An exposed phenylalanine, one helical turn from a glycine, was the landmark of this site on a LuxR-family two-component transcriptional regulator from Burkholderiales. The pair sat in a largely hydrophobic patch bordered by charged and polar side chains.

Target sequence: MSLSPFSRLHPACYALVVDDHPLVAQGMADFLGLHAAVAETRHAFDATSALRIVAAHGPPMLALVDFWLAEGASTSFIASLVAMSPGTRVLVTSADPHPAIALKARASGAHGFVHKGDPPETYHAAVTSVLRGQVWFDANATVLPSRSSAGCMAPREIRLAPADIGLTPRQGEILALVLDGLPNKPIASSLHLSEHTVKEHLTAILQKLEARNRVELIAKLRGVRIDGA

The starting design was a helical minibinder of 79 residues: SVERLREELRIMREWFAAVFERAPDMESAVEYAARLLRRVREQMERAPEAERELYAVAYEQLLGILDELLEERERAGRQ

Predicted structure:
Amino acid sequence: MSLSPFSRLHPACYALVVDDHPLVAQGMADFLGLHAAVAETRHAFDATSALRIVAAHGPPMLALVDFWLAEGASTSFIASLVAMSPGTRVLVTSADPHPAIALKARASGAHGFVHKGDPPETYHAAVTSVLRGQVWFDANATVLPSRSSAGCMAPREIRLAPADIGLTPRQGEILALVLDGLPNKPIASSLHLSEHTVKEHLTAILQKLEARNRVELIAKLRGVRIDGA
Amino acid sequence: SVERLREELRIMREWFAAVFERAPDMESAVEYAARLLRRVREQMERAPEAERELYAVAYEQLLGILDELLEERERAGRQ
């Protein structure tokens, strides 16, 4: 008897690796193919190619997704995949040490995060855990970055578009200058705005990013660069 | 960037060793190694000039790792 055409959509028995570097994607896919729960692996270099694979073969049982793809953060792809296939487990990886990466991955619906510098045995354990319905995040992934966390990994910048954090392009320009340390008057001069307008935007930025004041905002976004600045 | 590529090639070498060591037999291990070496060469040919030396170094490092792993299997009497 054939299956009903309206049977509940179930993930296919393959793992999908999404990473913009072909050698890393291939290596991770090959390693995942050795995992007892994974019958087949596929890989894609970007979100568009990944979605074509999903369209052709159905949603994967597991997606291992690089946080930074050539076209930007993978957060929209992660959210779309989780929405279309709630049974798909998503594990995010990144070479970027900034603690905000894991927080954004979790907010996008991912079930775990592993640093690319972690040994392959850690990936195996993470895959096993998320396939069993558990999550794989360390304790720091549940809170915003603090001064101590930001101090540990300062050499690498995270590049975000204003829209990635809920800001208009104008607010992004203002935020970029705030992060450079400029007071409101020089910001207003640089952007050809009144100081009143800058203060109104800064108030909105503070509210959207849940910061009480300028100092807290700068501390929360240490190591972040706003695109288009 | 050159720095990002350097780190990713280092990570790729770690994944190669892990897969090779866990391959079920010598034939599978050699096939995997050959496939990876071909892909490194392909990426080198497509890469910008600034990045090609990094791929060439990675290729040589993979050959060295492969030689060491093959010697280990031969000492274990797997030949």
């Amino acid at each position: 008897m054939s299956l009903s055409p309206f049977s509940r959509l179930h993930p296919a028995c393959y793992a999908l690796v999404v990473d913009d570097h072909p050698l890393v994607a291939q290596g991770m896919a090959d390693f995942l193919g050795l995992h007892a729960a994974v019958a087949e692996t596929r890989h894609a270099f970007d979100a568009t190619s990944a979605l074509r694979i999903v369209a052709a073969h159905g949603p994967p049982m597991l997606a291992l997704v690089d946080f930074w793809l050539a076209e930007g953060a993978s957060t929209s792809f992660i959210a779309s995949l989780v929405a279309m296939s709630p049974g798909t487990r998503v594990l995010v990886t990144s070479a970027d040490p900034h603690p905000a990466i894991a927080l954004k991955a979790r907010a996008s619906g991912a079930h775990g995060f592993v640093h690319k510098g972690d040994p392959p045995e850690t990936y195996h354990a993470a895959v096993t855990s998320v396939l069993r319905g558990q999550v794989w995040f360390d304790a720091n992934a549940t809170v915003l970055p603090s001064r101590s966390s930001a101090g540990c990994m300062a050499p690498r910048e995270i590049r975000l578009a204003p829209a990635d954090i809920g800001l208009t392009p104008r607010q992004g320009e203002i935020l970029a200058l705030v992060l450079d340390g400029l007071p409101n008057k020089p910001i207003a001069s640089s952007l050809h705005l009144s100081e009143h307008t800058v203060k109104e935007h800064l108030t909105a930025i503070l509210q959207k990013l849940e910061a009480r004041n300028r100092v807290e905002l700068i501390a929360k976004l240490r190591g972040v660069r706003i695109d288009g600045a | 960037s050159v720095e990002r590529l350097r780190e990713e090639l280092r990570i790729m070498r770690e994944w190669f060793a892990a897969v090779f060591e866990r391959a079920p037999d010598m034939e599978s291990a050699v096939e995997y190694a050959a496939r990876l070496l071909r892909r490194v060469r392909e990426q080198m040919e497509r890469a910008p000039e600034a990045e090609r030396e990094l791929y060439a170094v990675a290729y040589e490092q993979l050959l060295g790792i492969l030689d060491e792993l093959l010697e280990e299997r031969e000492r274990a009497g797997r030949q």

Binder helix 1 lay along the patch, with Trp15 against target Gly27, Met28, Phe31, Pro120 and Tyr123. Helix 2 ran past target Leu23, Gln26 and Asp30, and helix 3 also reached Leu23. Each mutant was made from the best design so far, called the reference, and compared with it. All structures and binding effects here came from calculation, not experiment.

Met12→Phe, in binder helix 1, increased predicted affinity. Both side chains rested on target Leu23, but the binder shifted, bringing its Arg22 against target Leu34 and its Tyr32 into a hydrogen bond with target Asp30. A rigid ring may have covered the leucine better than flexible methionine did. This mutant became the reference.

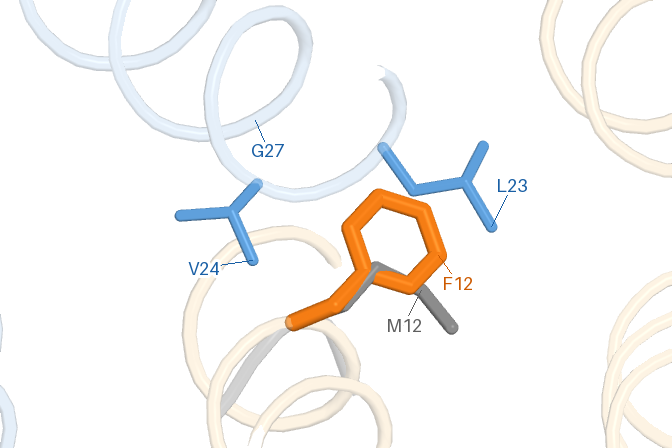
Met12→Phe beside target Leu23, Val24 and Gly27, with the old side chain in gray, the new one in orange and target residues in blue. Throughout, dashed lines are the polar contacts of just the one model drawn; the text counts only contacts that most of the models share.

With Val40→Gly in helix 2, predicted affinity was far lower. The valine had leaned on target Leu23, and without it the binder could not be placed reliably. Glycine offers no side chain for packing and tends to loosen helices, so either effect could have been responsible.

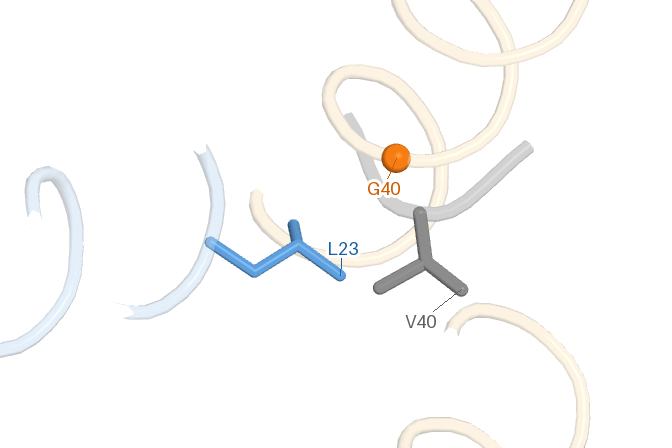
Val40→Gly next to target Leu23.

Arg39→Glu, also in helix 2, left predicted affinity about the same and was not kept. The arginine had only grazed target Leu23, and the glutamate grazed Leu23 and Gln26. Elsewhere, binder Arg35 gained a salt bridge to target Asp30 and contacts formed with target Arg214 and Val215, while binder Arg4 lost its bridge to target Asp20. So light a contact at position 39 apparently tolerated either charge.

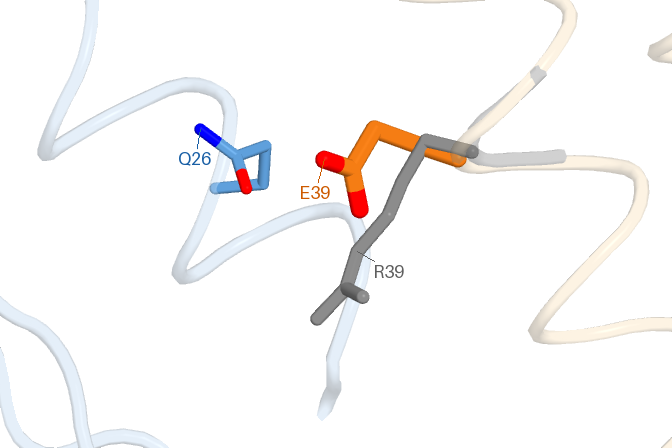
Arg39→Glu near target Gln26, with the old binder superimposed on the new pose.

Combining Tyr32→Trp and Arg39→His in helix 2 decreased predicted affinity sharply. No dependable binding arrangement emerged. The tyrosine had touched and hydrogen-bonded to target Asp30, and a bulkier indole may have fitted poorly there, but its effect could not be separated from the histidine's.

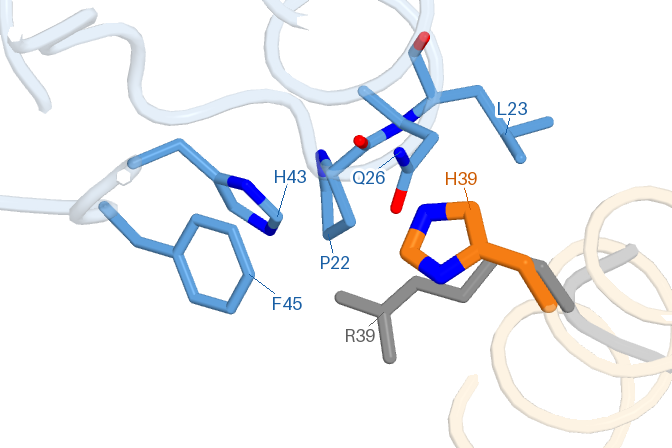
Arg39→His near target Pro22, Leu23 and Gln26, with the mutant overlaid on the earlier pose.

Ile11→Asn in helix 1 gave much lower predicted affinity. The isoleucine had lain against target Lys116, whereas the mutant's position on the target was uncertain. Lysine carries a long hydrocarbon stem below its charge, which probably suited a nonpolar neighbor better than an amide.

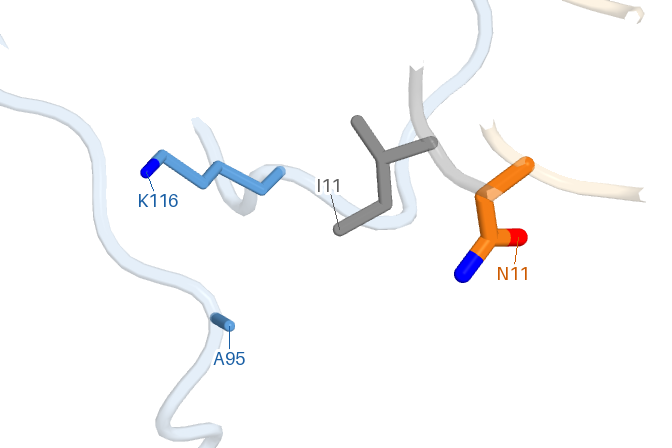
Ile11→Asn with target Ala95 and Lys116, the mutant placed on the earlier pose.

Predicted affinity decreased with Ala18→Ile, further along helix 1. The alanine's methyl group had nestled against target Phe31 and Pro120, and the mutant had no well-defined pose. The space was plausibly too tight for a larger, branched side chain, even a hydrophobic one.

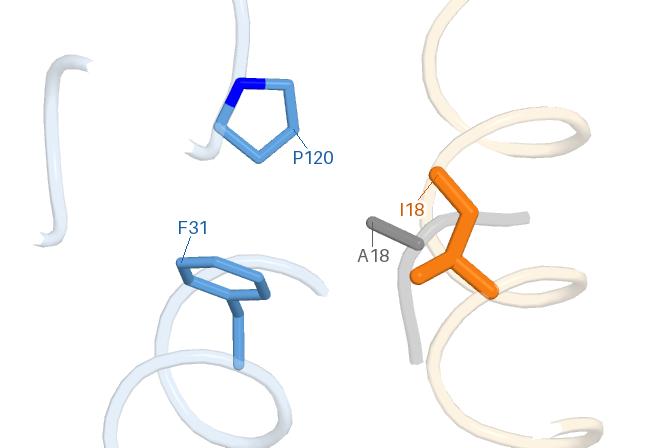
Ala18→Ile beside target Phe31 and Pro120, with the mutant superimposed on the earlier pose.

Trp15→His brought a large decrease in predicted affinity. The indole had stretched across target Gly27 and Met28 to Phe31, Pro120 and Tyr123, and with histidine no convincing complex was modelled. A glycine in a helix leaves room for a partner's ring, and the smaller, more polar imidazole was probably a poor filler for this greasy hollow.

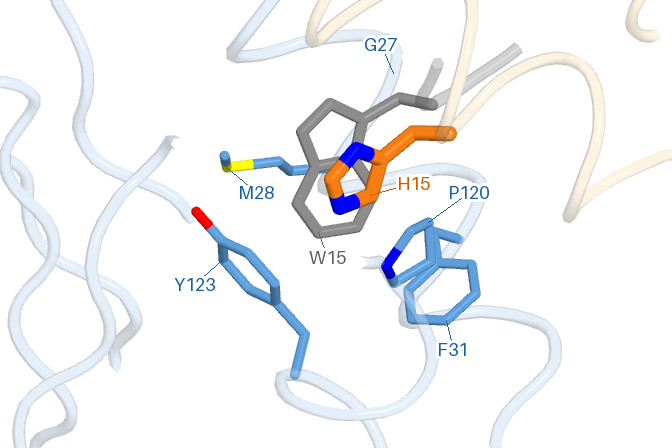
Trp15→His among target Gly27, Met28, Phe31, Pro120 and Tyr123.

For Ile11→Asp, predicted affinity was far lower. Aspartate might seem a natural partner for target Lys116, but trading the isoleucine's packing for an opposite charge left the binding mode unresolved. Together with the asparagine result, this suggested a need for nonpolar surface here, although both replacements are also weaker helix formers.

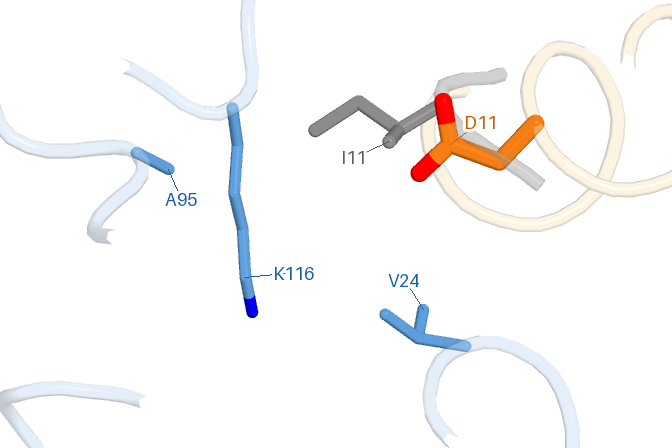
Ile11→Asp near target Val24, Ala95 and Lys116, with the mutant overlaid on the earlier pose.

Glu8→Asn together with Ala18→Pro, both in helix 1, decreased predicted affinity greatly. In the reference, the glutamate touched target His21 and Val24, close to the like charge of Asp20, and the alanine met target Phe31 and Pro120. The mutant could not be positioned with any certainty. Proline interrupts helical hydrogen bonding and was the obvious suspect, but neither mutation was tested alone.

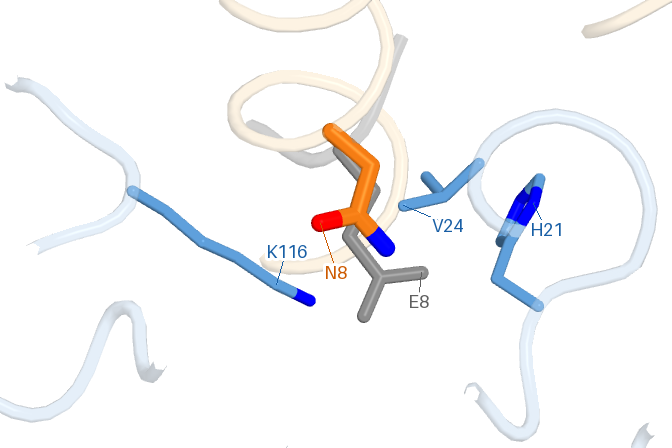
Glu8→Asn with target His21, Val24 and Lys116.

Tyr32→Lys in helix 2 gave much higher predicted affinity. The tyrosine's hydrogen bond to target Asp30 disappeared, and the lysine lay against target Leu34 instead. As the binder resettled, its Arg35 formed a salt bridge with Asp30, and its Arg22 left Leu34 to touch and hydrogen-bond to target His124. The lysine made no salt bridge itself, so the benefit may have come from a slimmer side chain letting its neighbors seat better. This mutant replaced the reference.

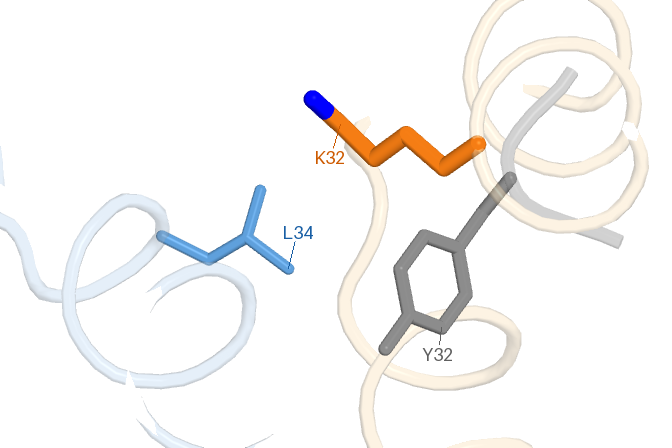
Tyr32→Lys beside target Leu34, with the old binder aligned to the new pose.

Predicted affinity increased when Glu8→Ser was paired with Trp15→Phe. Serine kept the contact with target His21, and phenylalanine reached the same hydrophobic residues as tryptophan had. Binder Phe12 now also touched target Gly27, and binder Tyr55 hydrogen-bonded to His21. Removing an acid near target Asp20 could have helped, as could a more compact ring in the hollow, and neither could be credited alone. Both were carried into the new reference.

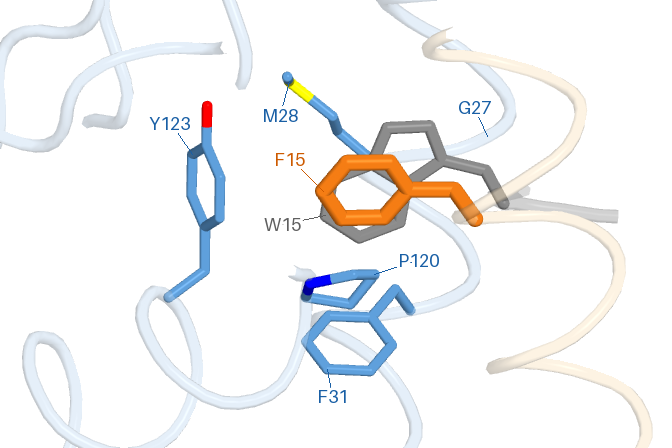
Trp15→Phe among target Gly27, Met28, Phe31, Pro120 and Tyr123.

Phe16→Met in helix 1 with Glu71→Ala in helix 3 made predicted affinity far lower. Methionine reached target Asp30, where the phenylalanine had had no lasting target contact, and alanine gave up the glutamate's faint touch on target Lys199. The binder moved, its Leu5 leaving target His21 and its Arg22 exchanging target Phe31 and His124 for Leu34 and a salt bridge to Glu121. Phe16 may have supported the binder's own fold, though the paired mutations left the cause open.

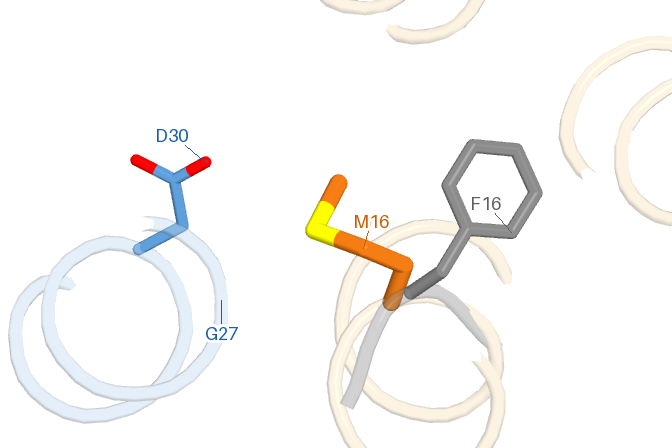
Phe16→Met near target Gly27 and Asp30.

Leu36→Tyr in helix 2 decreased predicted affinity steeply. Tyrosine preserved the leucine's contact with target Gln26 and added packing and a hydrogen bond to Asp30. However, binder Phe12 came off target Gly27, binder Arg22 stopped packing against target His124, and binder Tyr55 left target Leu23. The larger ring seemed to win local contacts at the expense of the wider fit.

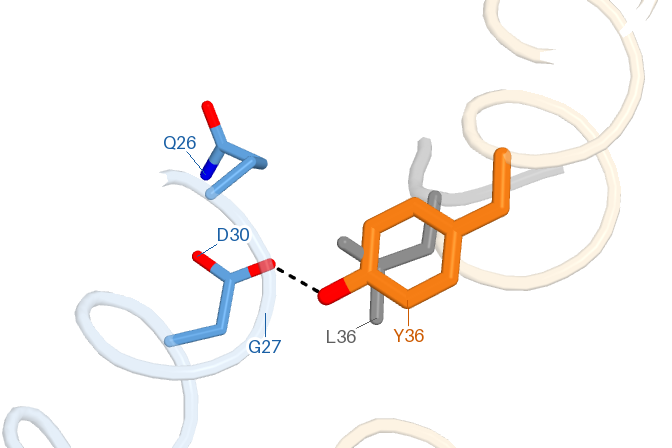
Leu36→Tyr with target Gln26, Gly27 and Asp30.

Predicted affinity was much lower after Tyr55→Ala in helix 3. The tyrosine had both hydrogen-bonded to target His21 and covered Leu23, and alanine did neither. In the altered pose, binder Leu5 and Ser8 also lost His21, and binder Arg22 lost target Phe31. Binder Leu62 moved onto Leu23, but apparently could not replace a residue that had steadied this end of the interface.

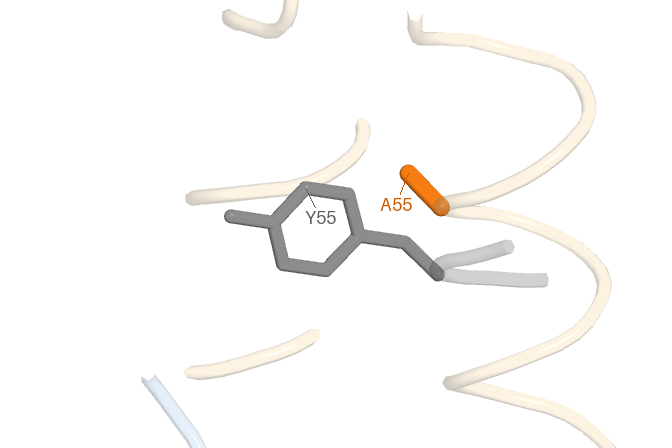
Tyr55→Ala, with the old binder overlaid on the new pose and no target residue near enough to draw.

Leu36→Lys led to a large decrease in predicted affinity. The leucine's packing against target Gln26 gave way to a salt bridge with Asp30. Meanwhile the binder shifted, its Arg35 lost its own bridge to Asp30, and its Leu5 and Arg22 lost their packing against target His21 and His124, respectively. The lysine probably just competed for an acid that already had a partner.

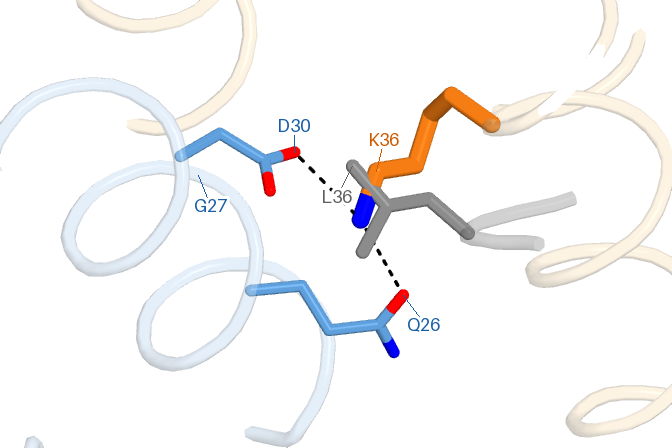
Leu36→Lys beside target Gln26, Gly27 and Asp30.

With Phe16→Met and Leu36→Tyr together, predicted affinity was lower. Methionine only brushed target Gly27 and Asp30, while tyrosine touched target Leu23 and Gln26 and hydrogen-bonded to Asp30 and the backbone of Gln26 and Gly27. Binder Lys32 gained a salt bridge to Asp30, but the changed pose pulled binder Leu5 and Ser8 off target His21 and binder Phe15 off Gly27. The decrease was smaller than with Leu36→Tyr alone, a difference the contacts did not clearly explain.

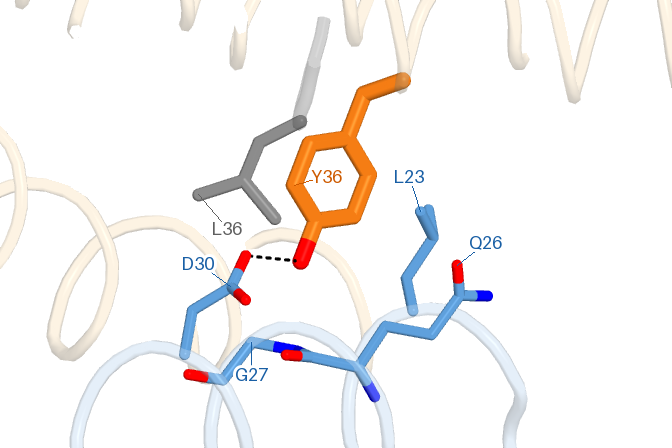
Leu36→Tyr in the double mutant, with target Leu23, Gln26, Gly27 and Asp30.

Phe15→Leu decreased predicted affinity. Leucine still met target Gly27, Met28 and Phe31, but the pose changed and it fell short of Pro120 and Tyr123. Hydrophobicity alone seemed insufficient without an aromatic ring's reach across the hollow.

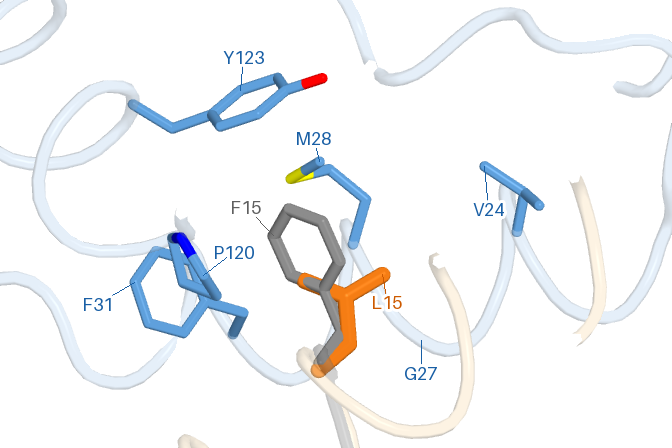
Phe15→Leu among target Gly27, Met28, Phe31, Pro120 and Tyr123.

Glu7→Thr plus Glu14→Ile, both in helix 1, left predicted affinity essentially unchanged, and the reference stayed. Position 7 still skimmed target Ala95, and position 14 still rested on target Pro120. Binder Arg10 gained contact with target Asp180, and binder Arg13 hydrogen-bonded to the backbone of Asp180 and Gly181, with no evident net benefit. These edge positions appeared tolerant, at least when changed together.

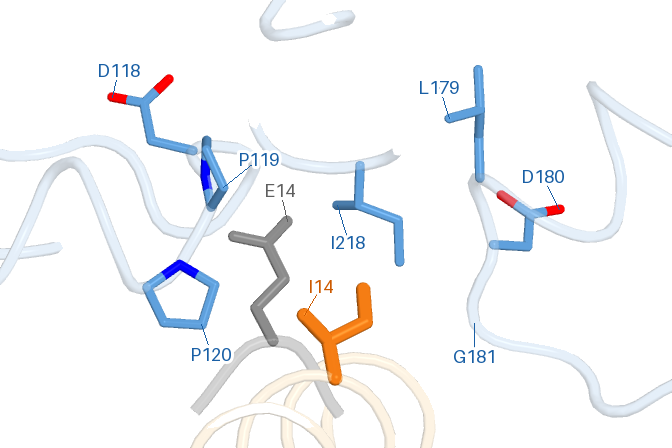
Glu14→Ile near target Asp118, Pro119, Pro120 and Asp180.

The best design overall carried Glu8→Ser, Met12→Phe, Trp15→Phe and Tyr32→Lys, and its predicted affinity was far higher than the starting design's, with a confidently modelled interface.

Its sequence: SVERLRESLRIFREFFAAVFERAPDMESAVEKAARLLRRVREQMERAPEAERELYAVAYEQLLGILDELLEERERAGRQ

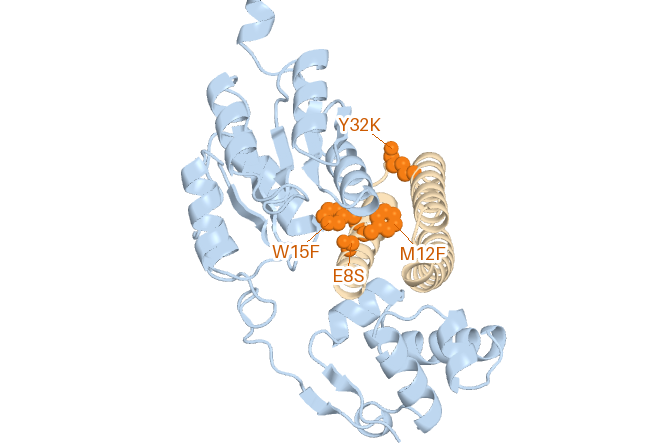
The whole final complex, with the target in pale blue, the binder in pale orange and side chains that differ from the start as orange spheres.

Against this target, the predictions favored a hydrophobic face on helix 1 with carefully matched sizes. That meant phenylalanine or tryptophan at binder position 15, spanning target Gly27 to Tyr123, phenylalanine at 12 over target Leu23, isoleucine at 11 along target Lys116, and a small alanine at 18 beside target Phe31. On the other helices they favored leucine at 36 against target Gln26, valine at 40 on Leu23, and tyrosine at 55 linking Leu23 with target His21. Around the rim, the preferred arrangement had binder Lys32 on target Leu34, binder Arg35 paired with target Asp30 and binder Arg22 on target His124, while serine at 8 was supported only in combination with Phe15.

The predictions disfavored short polar residues at 11, histidine or leucine at 15, extra bulk or probably proline at 18, and cutting back the side chains at 40 or 55. They also disfavored reaching for target Asp30 from position 36, where each new hydrogen bond or salt bridge came with lost packing elsewhere and lower predicted affinity.